Mutations at the interface between a nanobody and an archaeal 16S rRNA aminocarboxypropyltransferase

The starting design was a nanobody (VHH) modelled against an archaeal 16S rRNA aminocarboxypropyltransferase, possibly a single domain of that enzyme. All structures were predicted, and all changes in binding were computed from them rather than measured. Residues are numbered sequentially along each chain, not by an antibody scheme.

Target sequence: MRLKERALPFLVAANPVNFGKPFKLSTVEAFAAALVILRERDLAEGILAKFSWGHVFLELNREPLEEYAAAKDSTEVVAIQAEYLR

Starting nanobody: QVQLQESGGGLVQAGGSLRLSCAASERLSSFSAVGWYRQAPGKEREFVATITELGRTAYADSVKGRFTISRDNAKNTVYLQMNSLKPEDTAVYYCAAFIFLRGRYESYWGQGTQVTVSS

Backbone model:
Amino acid sequence: MRLKERALPFLVAANPVNFGKPFKLSTVEAFAAALVILRERDLAEGILAKFSWGHVFLELNREPLEEYAAAKDSTEVVAIQAEYLR
Amino acid sequence: QVQLQESGGGLVQAGGSLRLSCAASERLSSFSAVGWYRQAPGKEREFVATITELGRTAYADSVKGRFTISRDNAKNTVYLQMNSLKPEDTAVYYCAAFIFLRGRYESYWGQGTQVTVSS
């Protein structure tokens, strides 16, 4: 089961194929997002550094990623993402 | 509300250059990103380039090294400098501006400008 892809909250893709599309993250974007949420930002930056658009992903999603990373549990993450989906 | 107007398209020979402009009705700092997309007949619209609020850029692989996106905040205008043009670059080029903020996920699109590259 690909639990991580279905567990990731609302985020916007920055990869050239799906730029600007919510939820259409590439594999590297999904891993980087998970790492940021787990408060491993340096590792997330490391894997994204291979891509010229990698820093764009972190910039476009800065606010929701910071909020998700500060959330106490998955219930709070769901509440946060609802604010972006309104 | 937000309006985007492209200009600078036209007919050019392969190997030539064009500069597209996208004038926005609001300050560019209001947008998370402003960029360019293109659509050739019978094909889906594809990403070309973007510039973010902080000035970071990204490019499609097919245009990297040939196209440069830039902006002039005083004129609320984003530019696409297209060098070394190929017939495969023939398309309608659209400017798009994106807002990715809490409670406000929006996109705005221009009417498009035709770029035709002849061999």
């Amino acid at each position: 089961m690909r639990l991580k892809e279905r567990a990731l909250p609302f985020l916007v893709a920055a990869n050239p194929v799906n730029f600007g599309k919510p939820f259409k993250l590439s594999t590297v974007e999904a891993f980087a997002a998970a790492l940021v949420i787990l408060r491993e930002r340096d590792l997330a930056e490391g894997i994204l550094a291979k891509f010229s658009w990698g820093h764009v992903f972190l910039e476009l999603n800065r606010e929701p990623l910071e909020e998700y990373a500060a959330a106490k549990d998955s219930t709070e993450v769901v509440a946060i993402q609802a604010e972006y989906l309104r | 509300q937000v309006q985007l107007q492209e200009s600078g398209g036209g007919l050019v020979q392969a190997g030539g250059s064009l500069r597209l402009s996208c004038a926005a009705s609001e300050r560019l700092s209001s947008f998370s990103a402003v960029g360019w997309y293109r659509q050739a007949p019978g094909k889906e619209r594809e990403f070309v380039a973007t510039i973010t609020e902080l000035g970071r850029t990204a490019y499609a692989d097919s245009v990297k090294g040939r196209f440069t996106i830039s902006r002039d905040n005083a004129k609320n205008t984003v530019y696409l400098q297209m060098n070394s043009l190929k017939p495969e670059d023939t398309a309608v080029y659209y400017c798009a501006a994106f807002i990715f903020l809490r409670g406000r996920y929006e996109s705005y699109w221009g009417q498009g400008t035709q770029v035709t590259v002849s061999s």

The nanobody sat on the target through CDR2, CDR3 and part of its framework. Its Tyr37, Phe47, Thr50 and Phe98 gathered around Phe19 in a target loop. In CDR2, Thr52, Leu54 and Arg56 converged on Glu59 in a target helix. In CDR3, Phe100 and Tyr105 covered a hydrophobic surface around target Val12, while Arg102 formed a salt bridge with target Glu67. Each trial mutated the best design so far, called the reference.

1. Mutating alanine 33 to leucine and leucine 54 to tyrosine was predicted to make a far looser binder than the reference. Ala33 in CDR1 had grazed target Phe19 and Leu60, while Leu54 had rested against target Glu59 and hydrogen-bonded to it through the backbone. The variant could not be placed reliably, so crowding by the larger side chains remained only a conjecture.

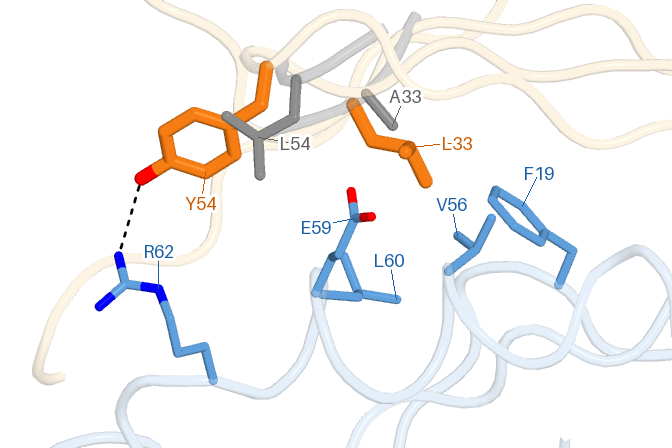
Alanine 33 to leucine and leucine 54 to tyrosine, with old side chains in gray, new ones in orange and target residues, including Phe19, Glu59 and Leu60, in blue. Each close-up shows one of several predicted models, with close polar atoms joined by dashes; a bond that most other predictions lack is treated as absent in the text.

2. Changing threonine 52 to glycine and arginine 102 to glutamate seemed to hurt modelled binding severely. Glycine removed a side chain that had met target Val56 and hydrogen-bonded to Glu59. Glutamate reversed a charge beside target Glu67 and Glu83, plausibly causing repulsion, although no dependable binding pose emerged to support this.

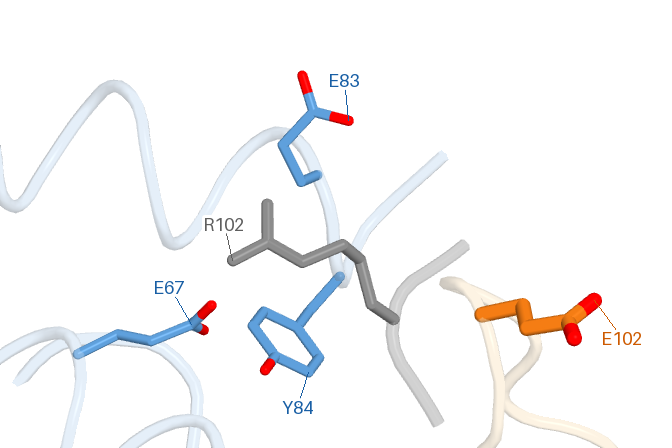
Arginine 102 to glutamate, laid onto the earlier pose beside target Glu67, Glu83 and Tyr84.

3. For leucine 101 to arginine, the prediction was enhanced binding, and the variant became the reference. The CDR3 leucine had only brushed target Glu63 and Tyr84. Arginine lay against Glu63, and the backbone of binder Gly103 gained a hydrogen bond to target Tyr84. A long, positive side chain may have suited this acidic region, though it formed no salt bridge.

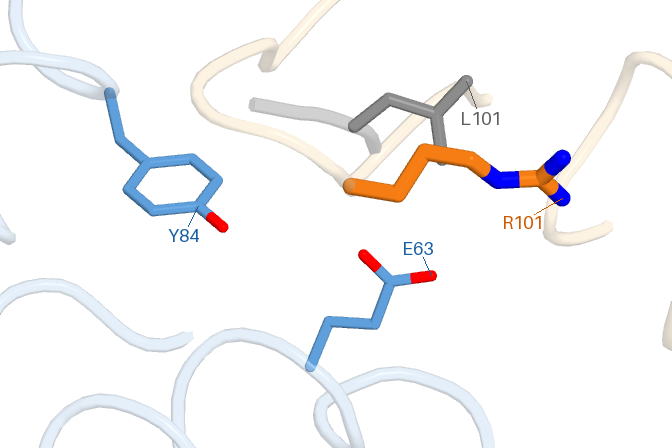
Leucine 101 to arginine, with target Glu63 and Tyr84.

4. Mutating tyrosine 59 to alanine and tyrosine 105 to threonine was expected to leave the binder neither tighter nor looser, and the reference was retained. Binder position 59 stayed marginal to target Pro16. Threonine 105 kept contact with target Phe10, lost Val12 and Pro22, and hydrogen-bonded to the backbone of Tyr84 instead of Gly20. Gains elsewhere, including a salt bridge from binder Arg102 to target Glu67, may have compensated.

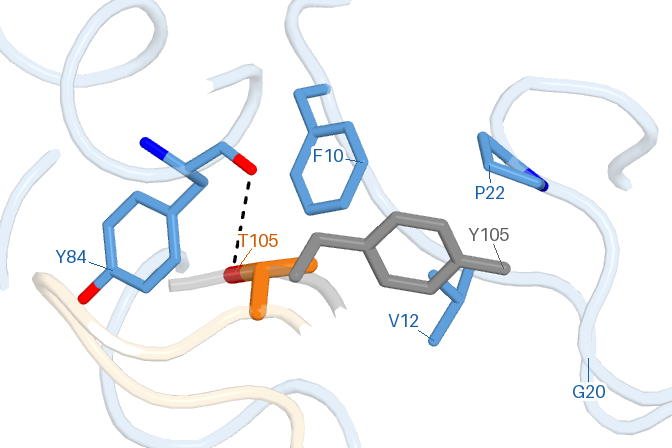
Tyrosine 105 to threonine, with target Phe10, Val12, Gly20, Pro22 and Tyr84.

5. Changing serine 32 to tryptophan and arginine 56 to histidine appeared to harm computed binding greatly. Serine in CDR1 had scarcely reached target Leu60, whereas tryptophan pressed against Val12 and Leu60 and hydrogen-bonded to the latter's backbone. Histidine left target His55 and exchanged the Glu59 salt bridge for a hydrogen bond. Binder Phe100 also lost target Leu11 and Asn61, suggesting that the new contacts came at the expense of CDR3.

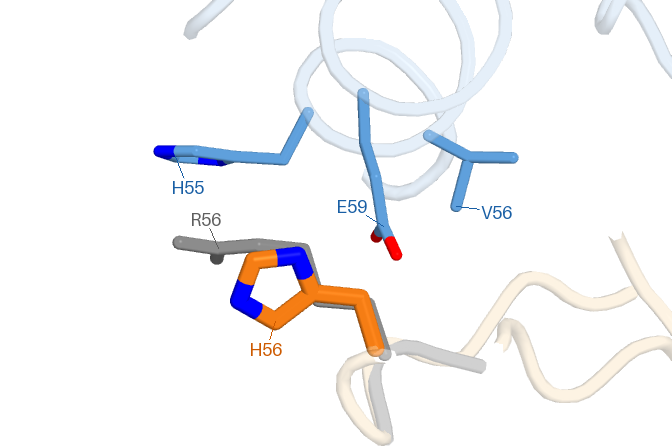
Arginine 56 to histidine, with target His55, Val56 and Glu59.

6. For glycine 103 to asparagine, the prediction was essentially unchanged binding, so glycine stayed. This CDR3 position gave up its backbone hydrogen bond to target Tyr84 and instead rested on Glu83, while binder Phe100 lost target Leu11. The gain and losses apparently balanced.

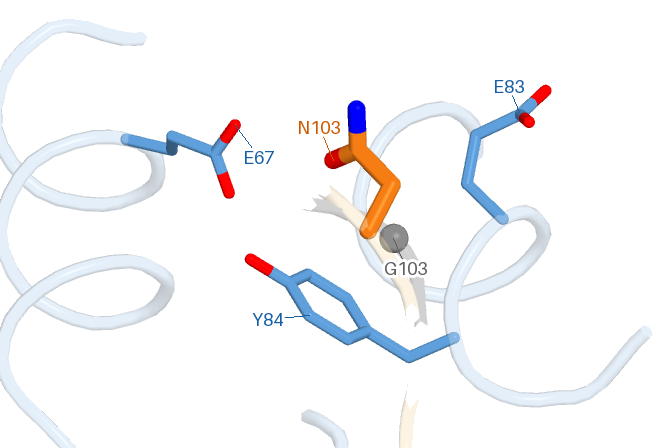
Glycine 103 to asparagine, with target Glu67, Glu83 and Tyr84.

7. Mutating threonine 52 to glycine and arginine 101 to phenylalanine was predicted to give a looser binder. Glycine lost the contact with target Val56 and the hydrogen bond to Glu59, and phenylalanine only skimmed target Glu63, where arginine had fitted closely. Both mutations removed polar groups facing an acidic surface, and either could have been responsible.

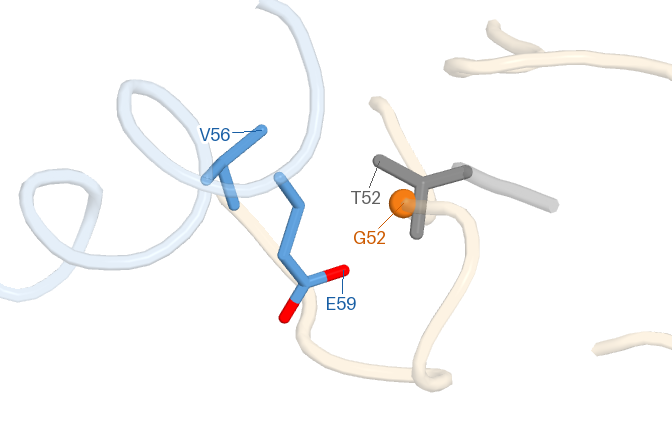
Threonine 52 to glycine, with target Val56 and Glu59.

8. Changing arginine 56 to glycine and alanine 58 to valine seemed to help modelled binding, and both CDR2 mutations were carried forward. Glycine surrendered the packing against target His55 and the salt bridge to Glu59. Valine kept alanine's contact with target Trp53 and also reached Pro16, Phe19 and Val56, while binder Ala33 settled against Phe19. Filling this hydrophobic patch may have outweighed the lost charge pair, but neither mutation was tested alone.

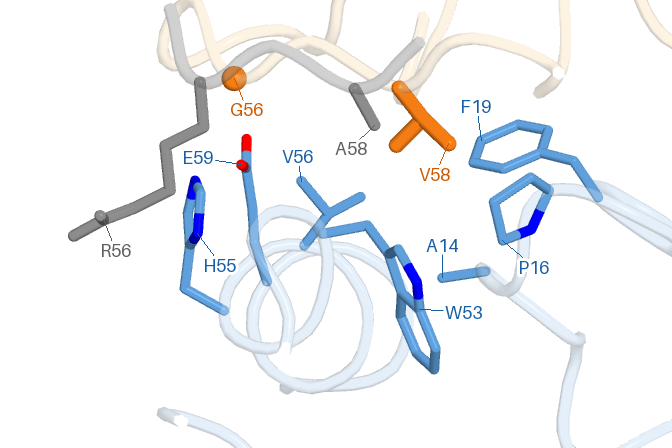
Alanine 58 to valine and arginine 56 to glycine, with target residues including Pro16, Phe19, Trp53, His55, Val56 and Glu59.

9. For threonine 52 to serine with arginine 102 to proline, the prediction was reduced binding. Serine preserved the hydrogen bond to target Glu59 but, lacking threonine's methyl group, no longer fitted against Val56 and Glu59. Proline, which has no backbone NH, lay on target Glu63 and Tyr84 without the backbone hydrogen bond that Arg102 had made to Glu63. Either loss could have mattered, as could the altered packing of binder Phe100.

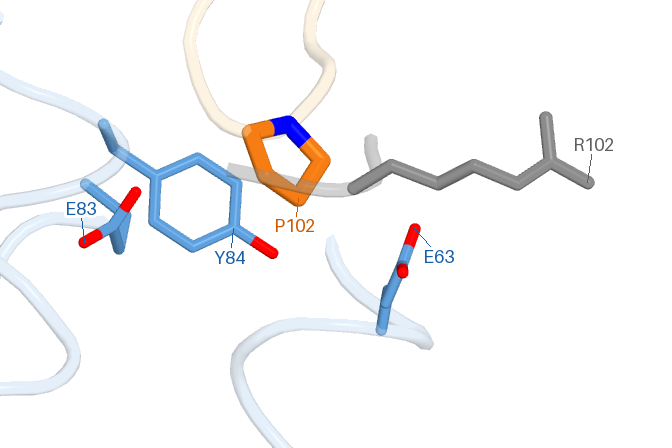
Arginine 102 to proline, with target Glu63, Glu83 and Tyr84.

10. Mutating arginine 101 to alanine and tyrosine 105 to phenylalanine gave a binder computed to be about as tight as the reference, which was kept. Alanine largely withdrew from target Glu63. Phenylalanine still covered target Phe10, Val12 and Pro22 but could not hydrogen-bond to Gly20. The tyrosine hydroxyl and the arginine side chain thus appeared dispensable in this combination, despite arginine's earlier advantage over leucine.

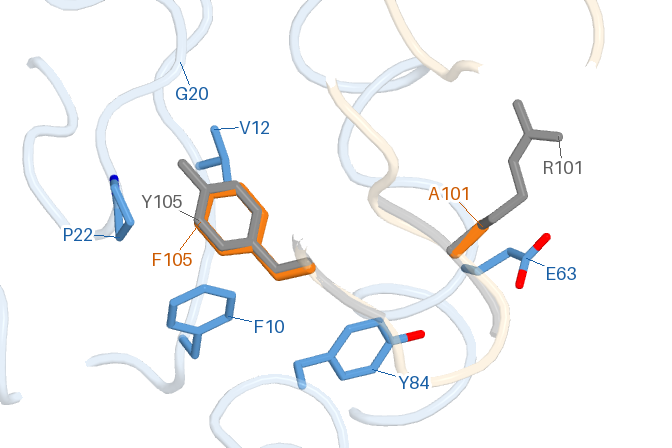
Tyrosine 105 to phenylalanine and arginine 101 to alanine, with target residues including Phe10, Val12, Gly20, Pro22 and Glu63.

11. Changing leucine 54 to serine seemed not to matter for predicted binding and was not adopted. Serine replaced leucine's packing against target Glu59 with a side-chain hydrogen bond. The backbone hydrogen bond to that glutamate persisted, which may explain why such different residues served equally well.

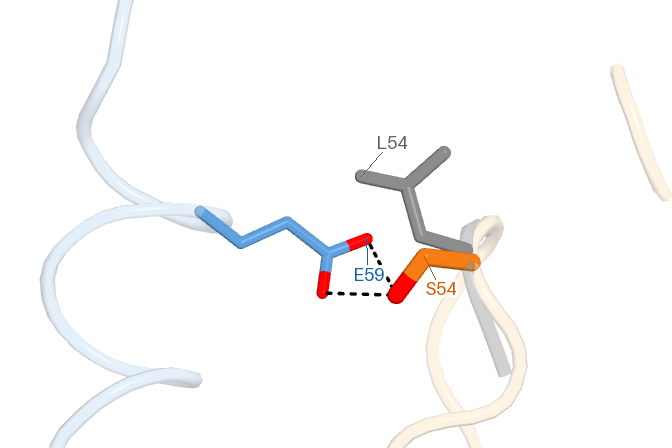
Leucine 54 to serine, with target Glu59.

12. For phenylalanine 100 to valine, the prediction was stronger binding, and this variant became the reference. The ring had spread across target Phe10, Leu11, Val12, Leu60, Asn61, Pro64 and Tyr84, whereas valine met only Val12, Leu60 and Pro64. The contacts alone did not explain the gain. A compact, β-branched side chain may have fitted with less strain or steadied CDR3.

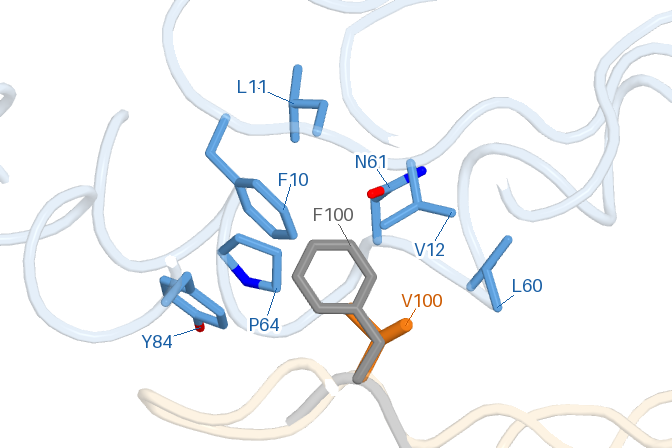
Phenylalanine 100 to valine, with target residues including Phe10, Val12, Leu60, Pro64 and Tyr84.

13. Mutating phenylalanine 98 to tyrosine and tyrosine 105 to asparagine was expected to make a looser binder. Tyrosine 98 retained target Phe19 and Gly20. Asparagine left target Val12, Gly20 and Pro22, kept Phe10 and hydrogen-bonded to the Tyr84 backbone. Because a similar shift had been tolerated with threonine, the added hydroxyl at position 98 may have contributed, though the effects could not be separated.

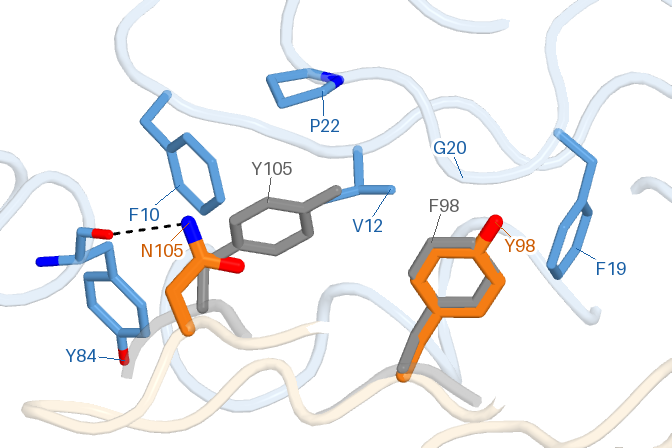
Tyrosine 105 to asparagine and phenylalanine 98 to tyrosine, with target Phe10, Val12, Phe19, Gly20, Pro22 and Tyr84.

14. Changing valine 100 to proline appeared to damage modelled binding badly. Proline held target Leu60 but lost Val12 and Pro64. The backbone hydrogen bonds from binder Arg102 to target Glu63 and from binder Gly103 to target Tyr84 also disappeared, with Gly103 turning to target Glu83. Proline's constrained backbone had probably reshaped the loop.

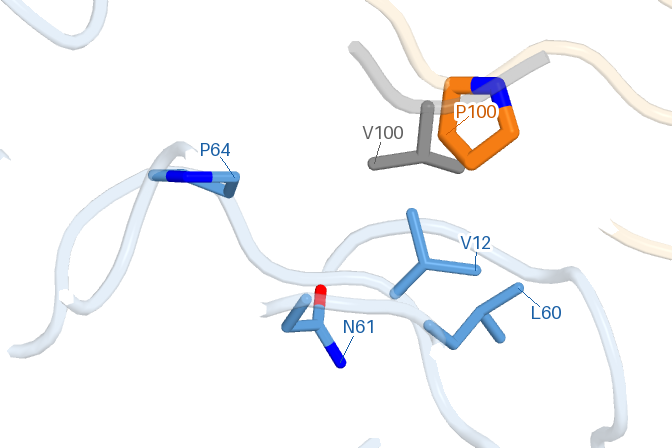
Valine 100 to proline, with target Val12, Leu60, Asn61 and Pro64.

15. For glycine 56 to glutamate, the prediction was no appreciable effect on binding, and the reference stood. Glycine had hardly touched the target, whereas glutamate lay against target His55 and hydrogen-bonded to it. Any benefit may have been cancelled nearby, as binder Thr52 lost target Val56 and binder Val58 lost target Phe19.

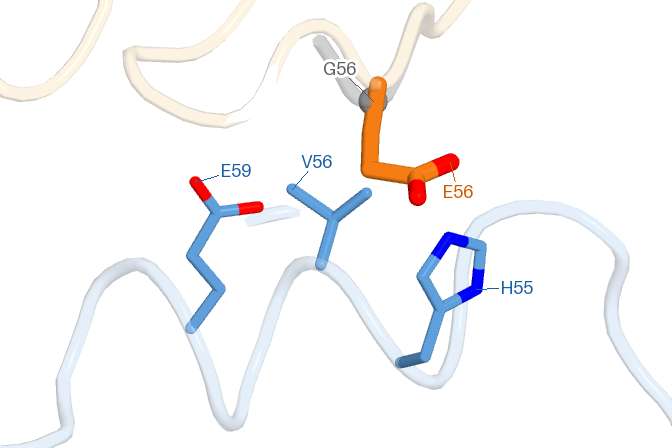
Glycine 56 to glutamate, with target His55, Val56 and Glu59.

16. Mutating threonine 50 to leucine and tyrosine 105 to serine was predicted to yield a much looser binder. Serine traded target Val12, Gly20 and Pro22 for a hydrogen bond to the Tyr84 backbone, as the tolerated threonine had. Leucine still met target Phe19, but binder Ala33 lost that residue, and target Glu59 lost both its packing with binder Thr52 and its bond to the Leu54 backbone. This suggested, without proving, that bulk at position 50 displaced CDR2.

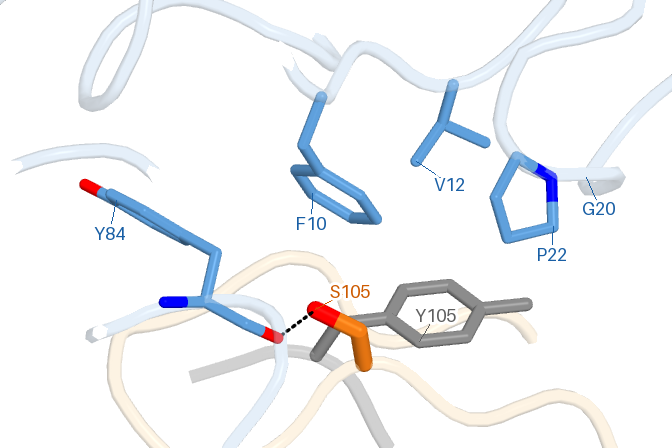
Tyrosine 105 to serine, with target Phe10, Val12, Gly20, Pro22 and Tyr84.

17. Changing phenylalanine 98 to tryptophan and valine 100 to leucine seemed to hurt computed binding. Tryptophan kept target Gly20 but lost Phe19. Leucine added target Phe10, Asn61 and Tyr84, approaching the footprint of the earlier Phe100. Broader contact at position 100 again accompanied a poorer result than valine gave, although the loss at Phe19 was an equally plausible cause.

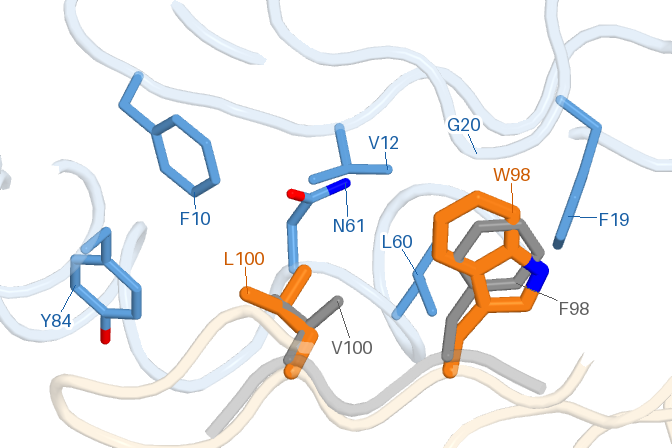
Valine 100 to leucine and phenylalanine 98 to tryptophan, with target residues including Val12, Phe19, Gly20 and Leu60.

18. For tyrosine 59 to valine, the prediction was that binding stayed much the same, and the mutation was not kept. Both side chains only grazed target Pro16, as alanine had, consistent with this CDR2 position lying at the edge of the interface.

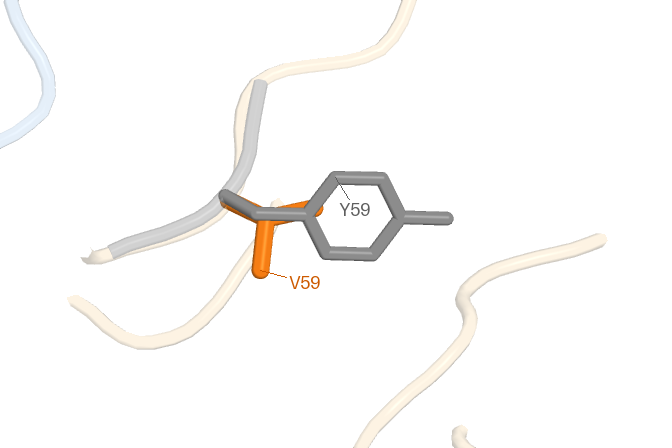
Tyrosine 59 to valine, with no target residue close enough to be drawn.

The best design was the reference established in trial 12, which was predicted to bind far better than the starting nanobody. It carried arginine 56 to glycine, alanine 58 to valine, phenylalanine 100 to valine and leucine 101 to arginine.

Final nanobody: QVQLQESGGGLVQAGGSLRLSCAASERLSSFSAVGWYRQAPGKEREFVATITELGGTVYADSVKGRFTISRDNAKNTVYLQMNSLKPEDTAVYYCAAFIVRRGRYESYWGQGTQVTVSS

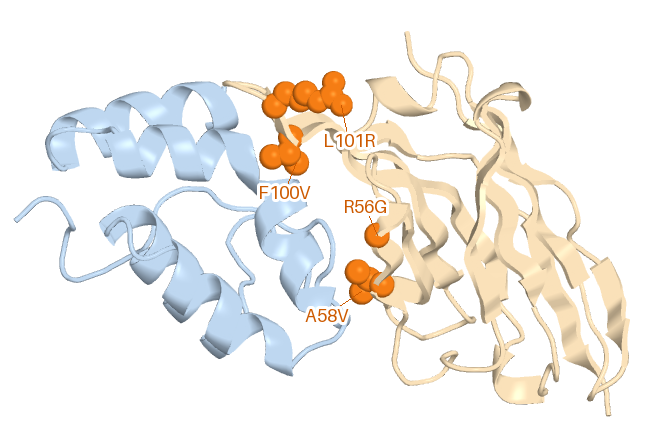
The whole final complex, with the target in pale blue, the binder in pale orange and side chains differing from the start as orange spheres.

Overall, the predictions favor a close enclosure of target Phe19 by the binder's small Ala33 and Thr50, aromatic Tyr37, Phe47 and Phe98, and hydrophobic Val58. At target Glu59, they favor the hydroxyl and methyl of binder Thr52, with a backbone hydrogen bond from position 54. In CDR3, they favor compact valine at 100 against target Val12, Leu60 and Pro64, and arginine over leucine at 101, with Arg102 facing the acidic surface. Binder Tyr105 covers target Phe10, Val12 and Pro22, though phenylalanine and threonine were tolerated in paired mutations, and positions 56, 59 and 103 also allowed some variation. The clearest thing to avoid is proline at binder position 100. Less certainly, because these changes came in pairs, the predictions disfavor added bulk at 32, 33, 50, 54 or 98, a shortened side chain at 52, glutamate or proline at 102, and asparagine or serine at 105.